User: The target is a carrier domain-containing protein from Actinomycetaceae.

Target sequence: MGISIAEMLGYDLSDEQPEESSSESVSENSDADEVEAAVVSALLDESMVEAQDFRSDMSLVDDFDLDEIGLYAVIAAVEQDLKISLKDGDVAQLQTLEDLVALARETRS

Starting nanobody, numbered sequentially along the chain: QLQLVESGGGLVQAGGSMRLSCAASRNIEPYLFGWHRQAPGKQRELVAKIDIKRADYADSVKGRFTISRDNTKNTVYLQMNSLKVEDTAVYYCAARDLFRGDEYWGQGTQVTVSS

The two are predicted to dock like this:
């Protein structure tokens, strides 16, 4: 019924995907996945924006339509999930989804 | 790269049930998953989608199909009940990275519903 795991993993390194001919970005870091998941999960809870419409450059206030209470609810959820504490001054400067992800990553490291 | 492998398709009698699986090669939590289907001569259509929190369905399958995810097995499922002949199609699993926007597709699995 299927191909062995070794076959799938072992021969893929020399072949390029038809549509992915130029990018060599590294995105296998499980720690980075955890931060992104925490932020996305918090935004899905507090915003009416649907998952398919998410973009990393979306504004927390304008695009996710968060008021002050919603923003701090997102922050609290991220802090709880990742067991970190974000400084009020840093939170006050956040603008976008990717800003929040970057801040959370910096705080964890 | 995220790799997706569908399984579970085949032949089933109308009124019957079938469960499709989509096994992912890595952690599925930061992805939006969708099951799409394409019948011969028709355009591909979204059947069901699921993110970390919510599932949503096409009207034609509401109440009959259920999408679910098992993060510990990196697998997304489509449980199909009360199958009808018009459900006959190739079913594709697709994933979208919610942060980076990359999309990934499986090769599809045939579902054939006979009367």
């Amino acid at each position: 019924m299927g191909i062995s795991i070794a076959e799938m993993l072992g021969y893929d390194l020399s072949d390029e995907q038809p549509e992915e001919s130029s990018s060599e970005s590294v995105s296998e870091n499980s720690d980075a996945d955890e931060v992104e998941a925490a932020v996305v999960s918090a935004l899905l809870d507090e915003s009416m924006v649907e998952a398919q419409d998410f973009r990393s450059d979306m504004s927390l206030v304008d695009d996710f339509d968060l008021d002050e209470i919603g923003l701090y609810a997102v922050i609290a959820a991220v802090e709880q999930d990742l067991k970190i504490s974000l400084k009020d001054g840093d939170v006050a400067q956040l603008q976008t989804l990717e800003d929040l992800v970057a801040l959370a990553r910096e705080t964890r490291s | 790269q995220l790799q997706l492998v569908e399984s579970g398709g085949g032949l089933v009698q109308a009124g019957g049930s079938m469960r499709l699986s989509c096994a992912a090669s890595r952690n599925i939590e930061p992805y939006l998953f969708g099951w799409h289907r394409q019948a011969p001569g028709k355009q591909r259509e979204l059947v069901a989608k699921i993110d970390i929190k919510r599932a949503d369905y096409a009207d034609s399958v509401k109440g009959r199909f259920t999408i679910s995810r098992d993060n510990t097995k990196n697998t997304v499922y489509l449980q199909m009940n009360s199958l009808k002949v018009e459900d006959t199609a190739v079913y594709y699993c697709a994933a979208r990275d919610l942060f980076r926007g990359d999309e990934y597709w499986g090769q599809g699995t045939q579902v054939t519903v006979s009367s």

Model: All structures and binding effects here are predicted, not measured, and may be mistaken.

User: Give a verdict on K49A+R54L: tighter, looser or the same binding?

Model: Looser, by prediction, so the start remains the parent sequence. Both replacements remove positive charge from the binder's CDR2, but neither design has a reliable pose to explain the loss.

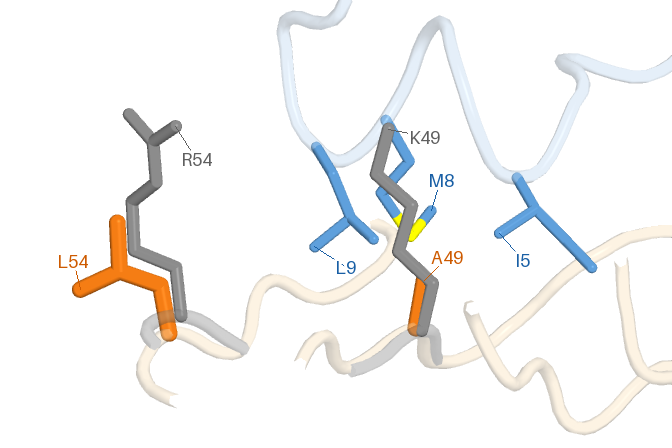
K49A+R54L near target I5, M8 and L9, with old side chains gray, new ones orange and target residues blue. Throughout, dashed lines are the polar contacts of just the one model drawn; the text goes by what most predictions agree on, which may be fewer bonds.

User: How does D51L+F99N compare with the parent sequence in affinity?

Model: It is predicted to fall short. The binder trades a CDR2 acid for a hydrophobic side chain and a CDR3 ring for a small amide. Its placement stays uncertain, so contacts offer no explanation.

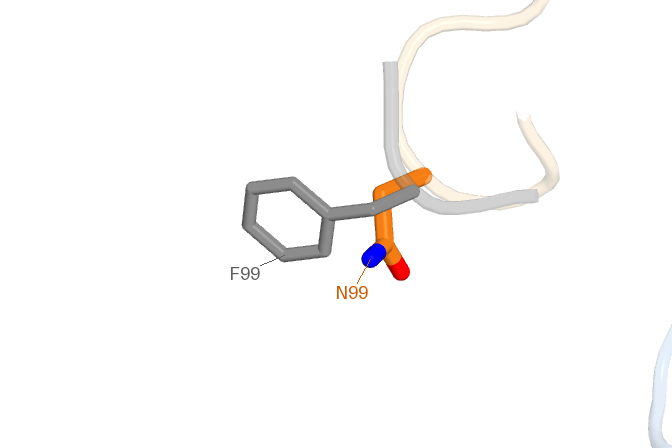
F99N, with no target residue close enough to draw.

User: Does K49V+D51A improve binding?

Model: No, predicted binding declines. Two charged CDR2 residues become small and nonpolar, again without a trustworthy pose to interpret.

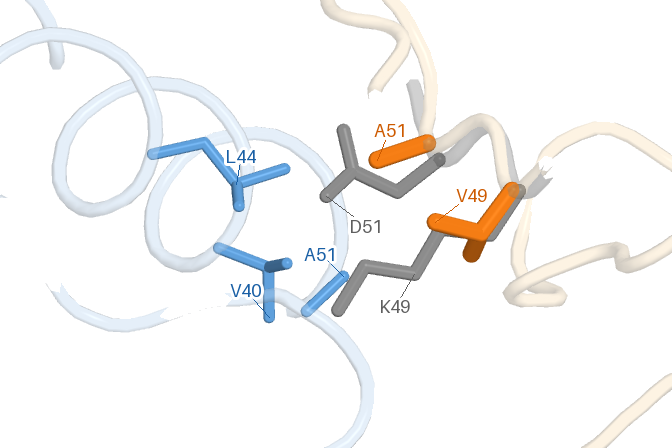
K49V+D51A near target V40, L44 and A51.

User: Predict the consequence of K53V+F99I for target engagement.

Model: Probably weaker engagement. Branched aliphatic side chains replace a CDR2 lysine and the CDR3 ring. No dependable pose emerges, and the two effects cannot be separated.

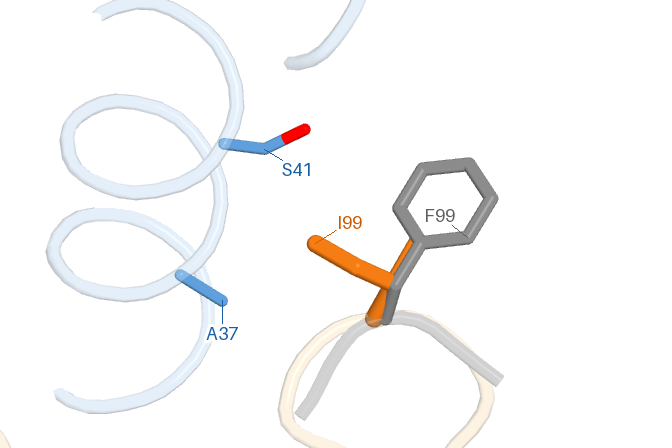
F99I near target A37 and S41.

User: Is I52L+L98I tighter, looser or the same?

Model: Tighter in the prediction, and it becomes the parent sequence. The binder now has a well-defined pose: L52 in CDR2 rests against target S41, while I98 in CDR3 meets target V40, A51 and F54. Both replacements change only branching, which suggests that shape matters, though this mutant cannot apportion the credit.

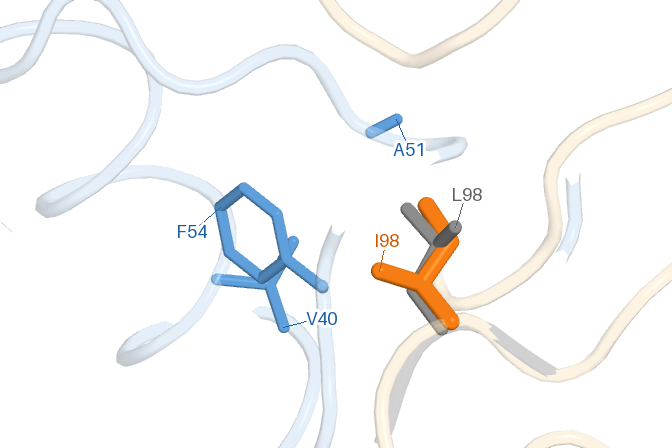
L98I with target V40, A51 and F54.

User: How does K49R+A95M compare with the parent sequence?

Model: Its predicted affinity matches closely, and it is not kept. Binder K49 hydrogen-bonds to target Q52, whereas arginine only grazes target E50 and Q52. Position 95 in CDR3 makes no lasting contact either way. In a shifted pose, binder L52 and F99 reach target V40 while F99 leaves target E98, so gains may offset losses.

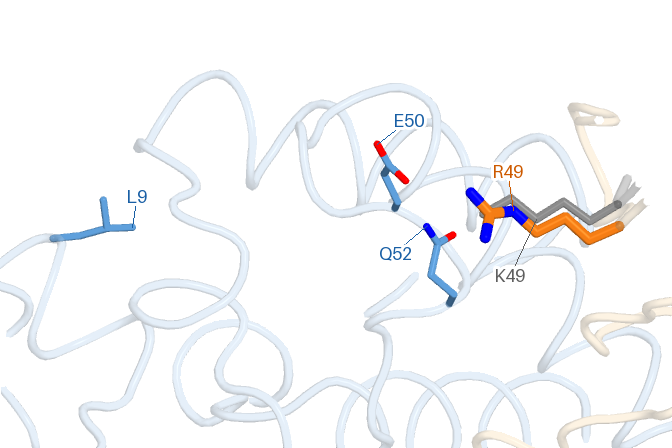
K49R with target L9, E50 and Q52.

User: Does R26L+R96Y bind better?

Model: No, predicted binding declines sharply. In the parent sequence, R26 in CDR1 forms a salt bridge with target D33, and R96 in CDR3 lies against target I5 and M8. Without these arginines the binder cannot be placed reliably, and either replacement could be responsible.

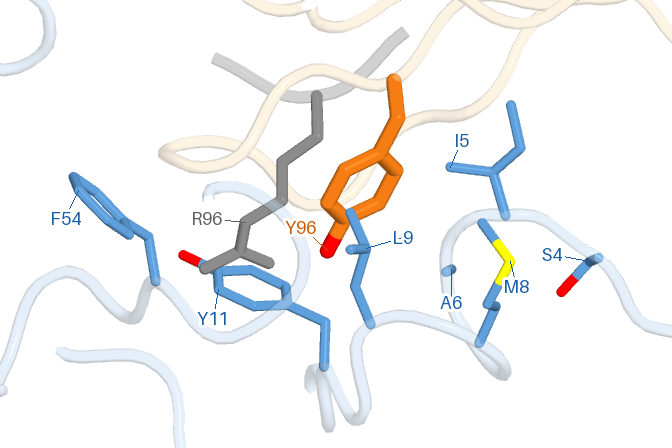
R96Y with target residues including I5, M8 and F54.

User: What would D97R do to engagement?

Model: Probably strengthen it greatly, and the replacement is carried forward. D97 in CDR3 puts a negative charge beside target E36, whereas arginine forms salt bridges with both target D33 and E36. Turning repulsion into attraction at this acidic helix likely explains the gain. The pose also shifts, bringing binder F99 against target V40, F54 and R55.

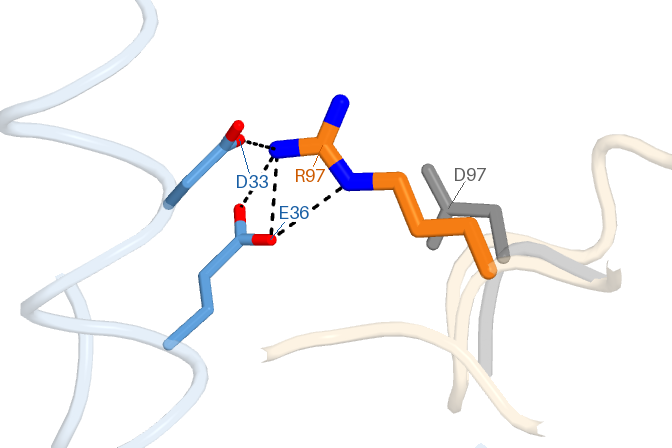
D97R with target D33 and E36.

User: Give a verdict on R97Y.

Model: Much looser, as modelled, so R97 stays. Tyrosine hydrogen-bonds to target D33 and E36 and leans on the latter, but the salt bridges vanish and the binder moves. This suggests that neutral hydrogen bonding cannot stand in for positive charge here.

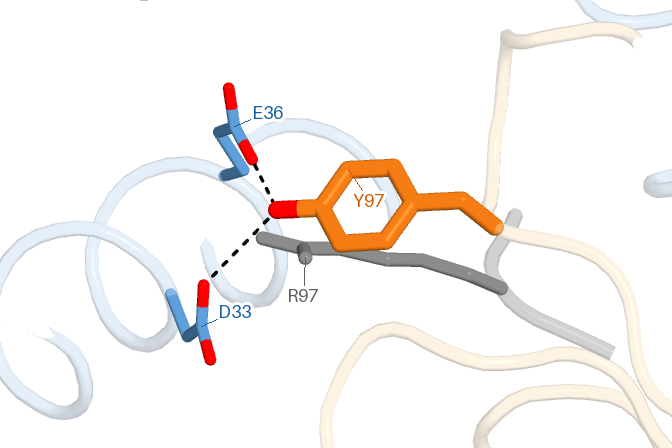
R97Y with target D33 and E36.

User: How does F99I alone compare with the parent sequence?

Model: It is predicted to outperform it and takes its place. Isoleucine keeps the ring's contacts with target E36, V40, S56 and L97, while giving up target F54, R55 and V101. Its backbone now hydrogen-bonds to that of target S56, and binder R96 gains hydrogen bonds to the backbone of target A51 and F54.

The smaller side chain may let CDR3 seat more closely, even though binder R100 loses its salt bridges. The earlier loss with F99I may reflect the accompanying K53V or the different background.

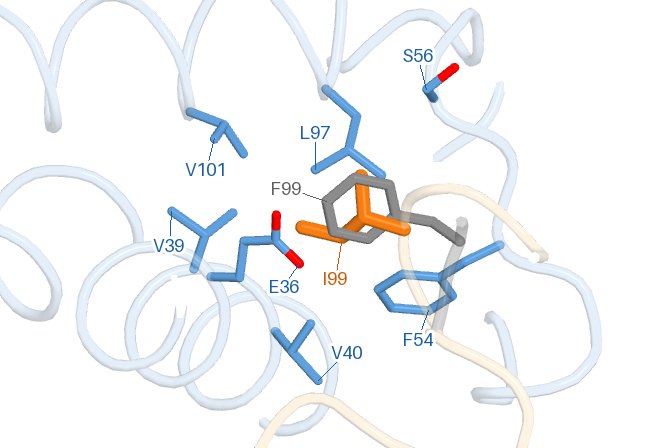
F99I with target residues including E36, V40, S56 and L97.

User: Does R26P improve binding?

Model: No, computed binding drops steeply. Binder R26 lies along target N29 and pairs with target D33, while proline holds no steady contact. The pose shifts, and binder P30 leaves target E36 and A37. Both the lost charge and proline's constraint on the CDR1 backbone could contribute.

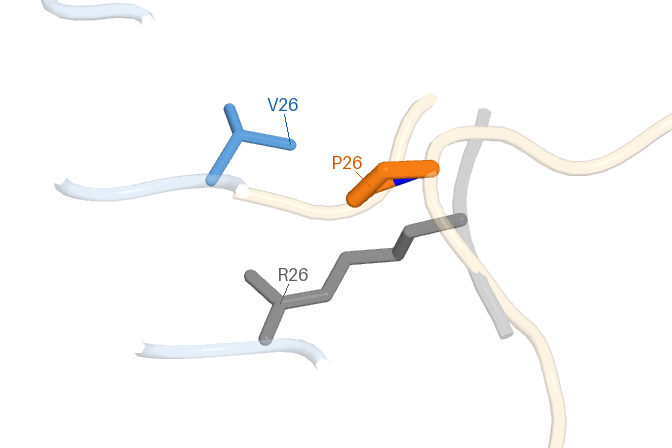
R26P near target V26.

User: Predict the consequence of I98L.

Model: Probably far weaker engagement, so I98 stays. Isoleucine touches target V40, A51 and F54, but leucine keeps only V40. This reversal isolates one half of I52L+L98I and suggests that the hydrophobic patch suits a side chain that branches close to the backbone.

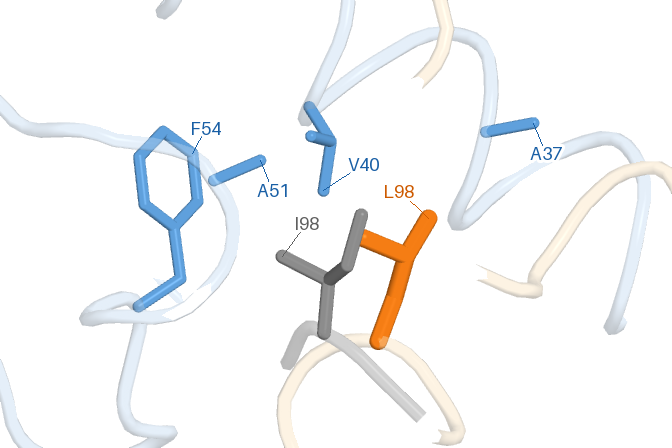
I98L with target A37, V40, A51 and F54.

User: Is K53V+R96S tighter, looser or the same?

Model: Far looser, by prediction. Binder K53 hydrogen-bonds to target S41, runs along target L44 and forms a salt bridge with target D45. Binder R96 hydrogen-bonds to the backbone of target A51, Q52 and F54. The short replacements presumably cannot span those distances, and no reliable pose remains, though their separate costs are unknown.

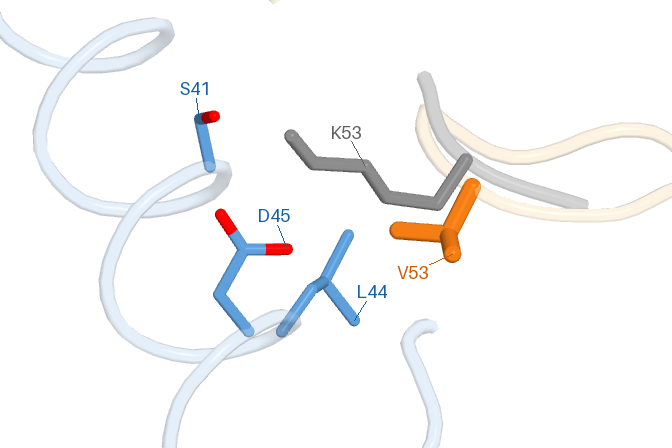
K53V overlaid on the parent sequence's pose, with target S41, L44 and D45.

User: How does R96N compare with the parent sequence?

Model: Its expected affinity falls far short. Asparagine retains none of the arginine's hydrogen bonds to the target backbone, and the binder shifts, losing CDR1 contacts too. An amide can also donate hydrogen bonds, so arginine's reach is probably part of what matters.

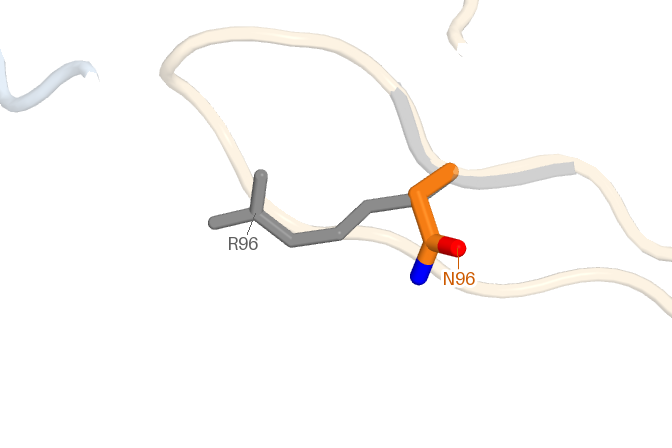
R96N, with no target residue near enough to show.

User: Does D51V bind better?

Model: No, predicted binding declines greatly. Binder D51 simply rests against target A51, yet with valine the pose becomes uncertain. That contact hardly explains so large a loss; the aspartate might help shape CDR2.

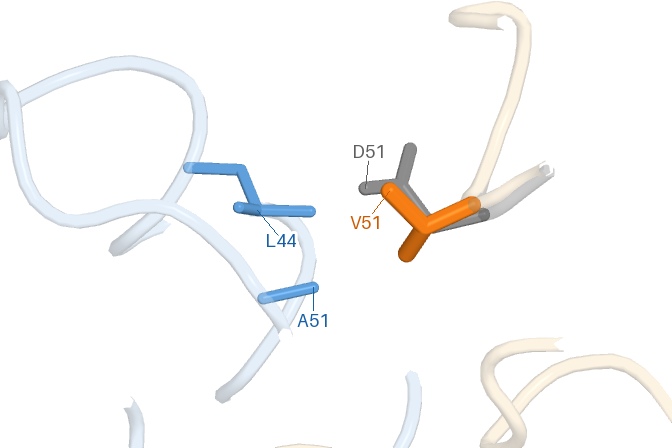
D51V overlaid on the parent sequence's pose, with target L44 and A51.

User: What would R100Y do to engagement?

Model: Probably strengthen it, and this mutant becomes the parent sequence. R100 in CDR3 has no stable partner on the target at this stage, while tyrosine settles against target E36 and S56. Its broad ring plausibly adds packing surface beside binder I99.

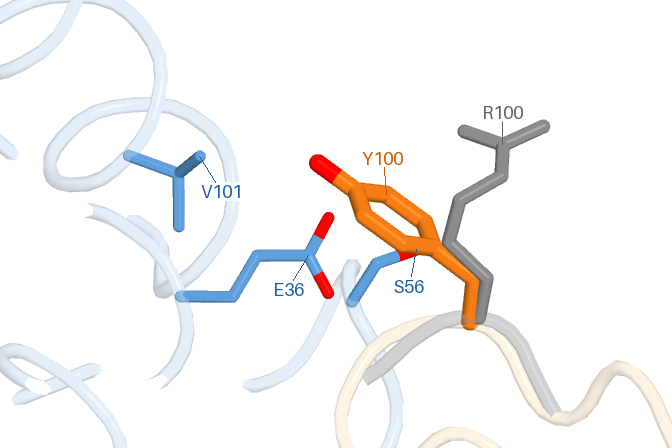
R100Y with target E36, S56 and V101.

User: Give a verdict on E103Y.

Model: About the same in predicted binding, so it is not kept. The pose shifts, but neither side chain at this CDR3 position engages the target consistently, which fits the neutral result.

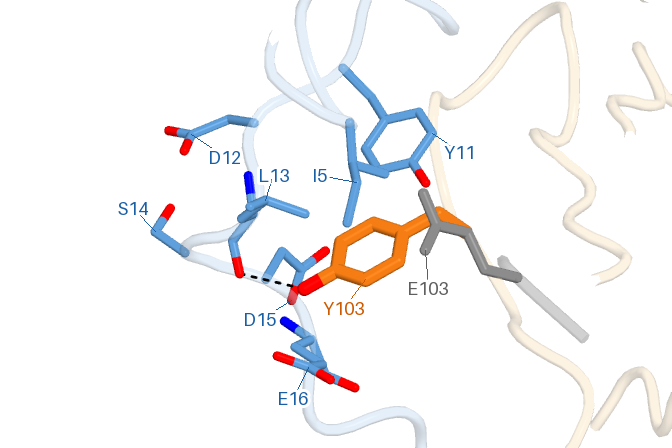
E103Y with target I5 and the stretch from Y11 to E16.

User: How does P30E compare with the parent sequence?

Model: It falls short in modelled affinity. P30 in CDR1 sits against target D33 and E36. Glutamate still touches E36 but brings negative charge close to both acids. Repulsion likely drives the accompanying shift, in which binder R26 loses its salt bridge to target D33.

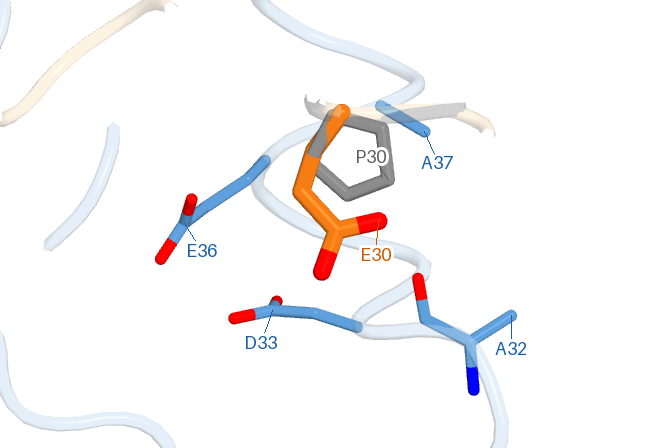
P30E with target A32, D33, E36 and A37.

User: Does K49S+D102R improve binding?

Model: No, predicted binding declines sharply. Binder K49 only brushes target Q52, and serine makes no lasting contact. Neither aspartate nor arginine at CDR3 position 102 holds onto the target. The pose changes, but these contacts do not account for the loss.

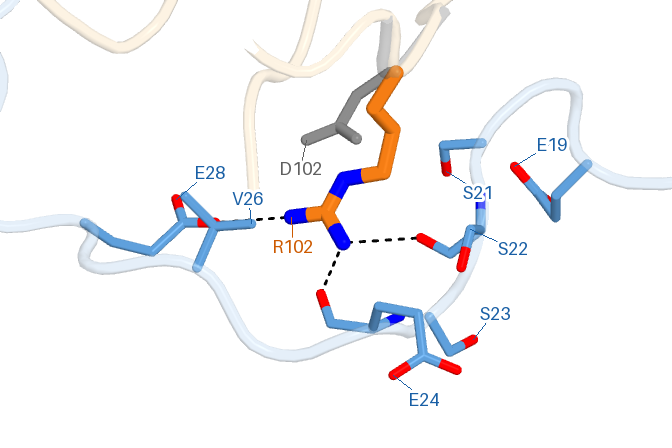
D102R with target residues including E19, S21, E24 and E28.

User: Which design ranks highest overall?

Model: The one carrying I52L+D97R+L98I+F99I+R100Y. It is predicted to bind far better than the start, with a confidently modelled interface.

Its sequence: QLQLVESGGGLVQAGGSMRLSCAASRNIEPYLFGWHRQAPGKQRELVAKIDLKRADYADSVKGRFTISRDNTKNTVYLQMNSLKVEDTAVYYCAARRIIYGDEYWGQGTQVTVSS

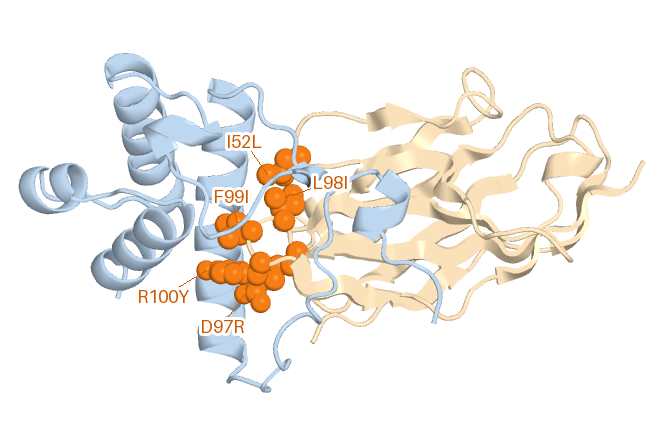
The whole final complex, with the target pale blue, the binder pale orange and side chains that differ from the start as orange spheres.

User: What does this target want from a binder?

Model: The predictions favor positive charge facing the target's helical acids: binder R26 at target D33, binder R97 at target E36 and binder K53 at target D45, although K53 is never replaced alone. They also favor a long hydrogen-bond donor, binder R96, reaching the backbone of target A51 and F54.

Around target V40, the preference is for isoleucine at binder positions 98 and 99, with the ring of Y100 alongside on target E36 and S56. Binder L52 adds contact with target S41, but its individual benefit is untested.

The predictions argue against acids at binder positions 30 and 97, tyrosine at 97, leucine at 98, proline at 26, valine at 51 and a short side chain at 96. Positive charge appears most useful where it has a steady partner, so an acidic target is no reason to add arginine everywhere.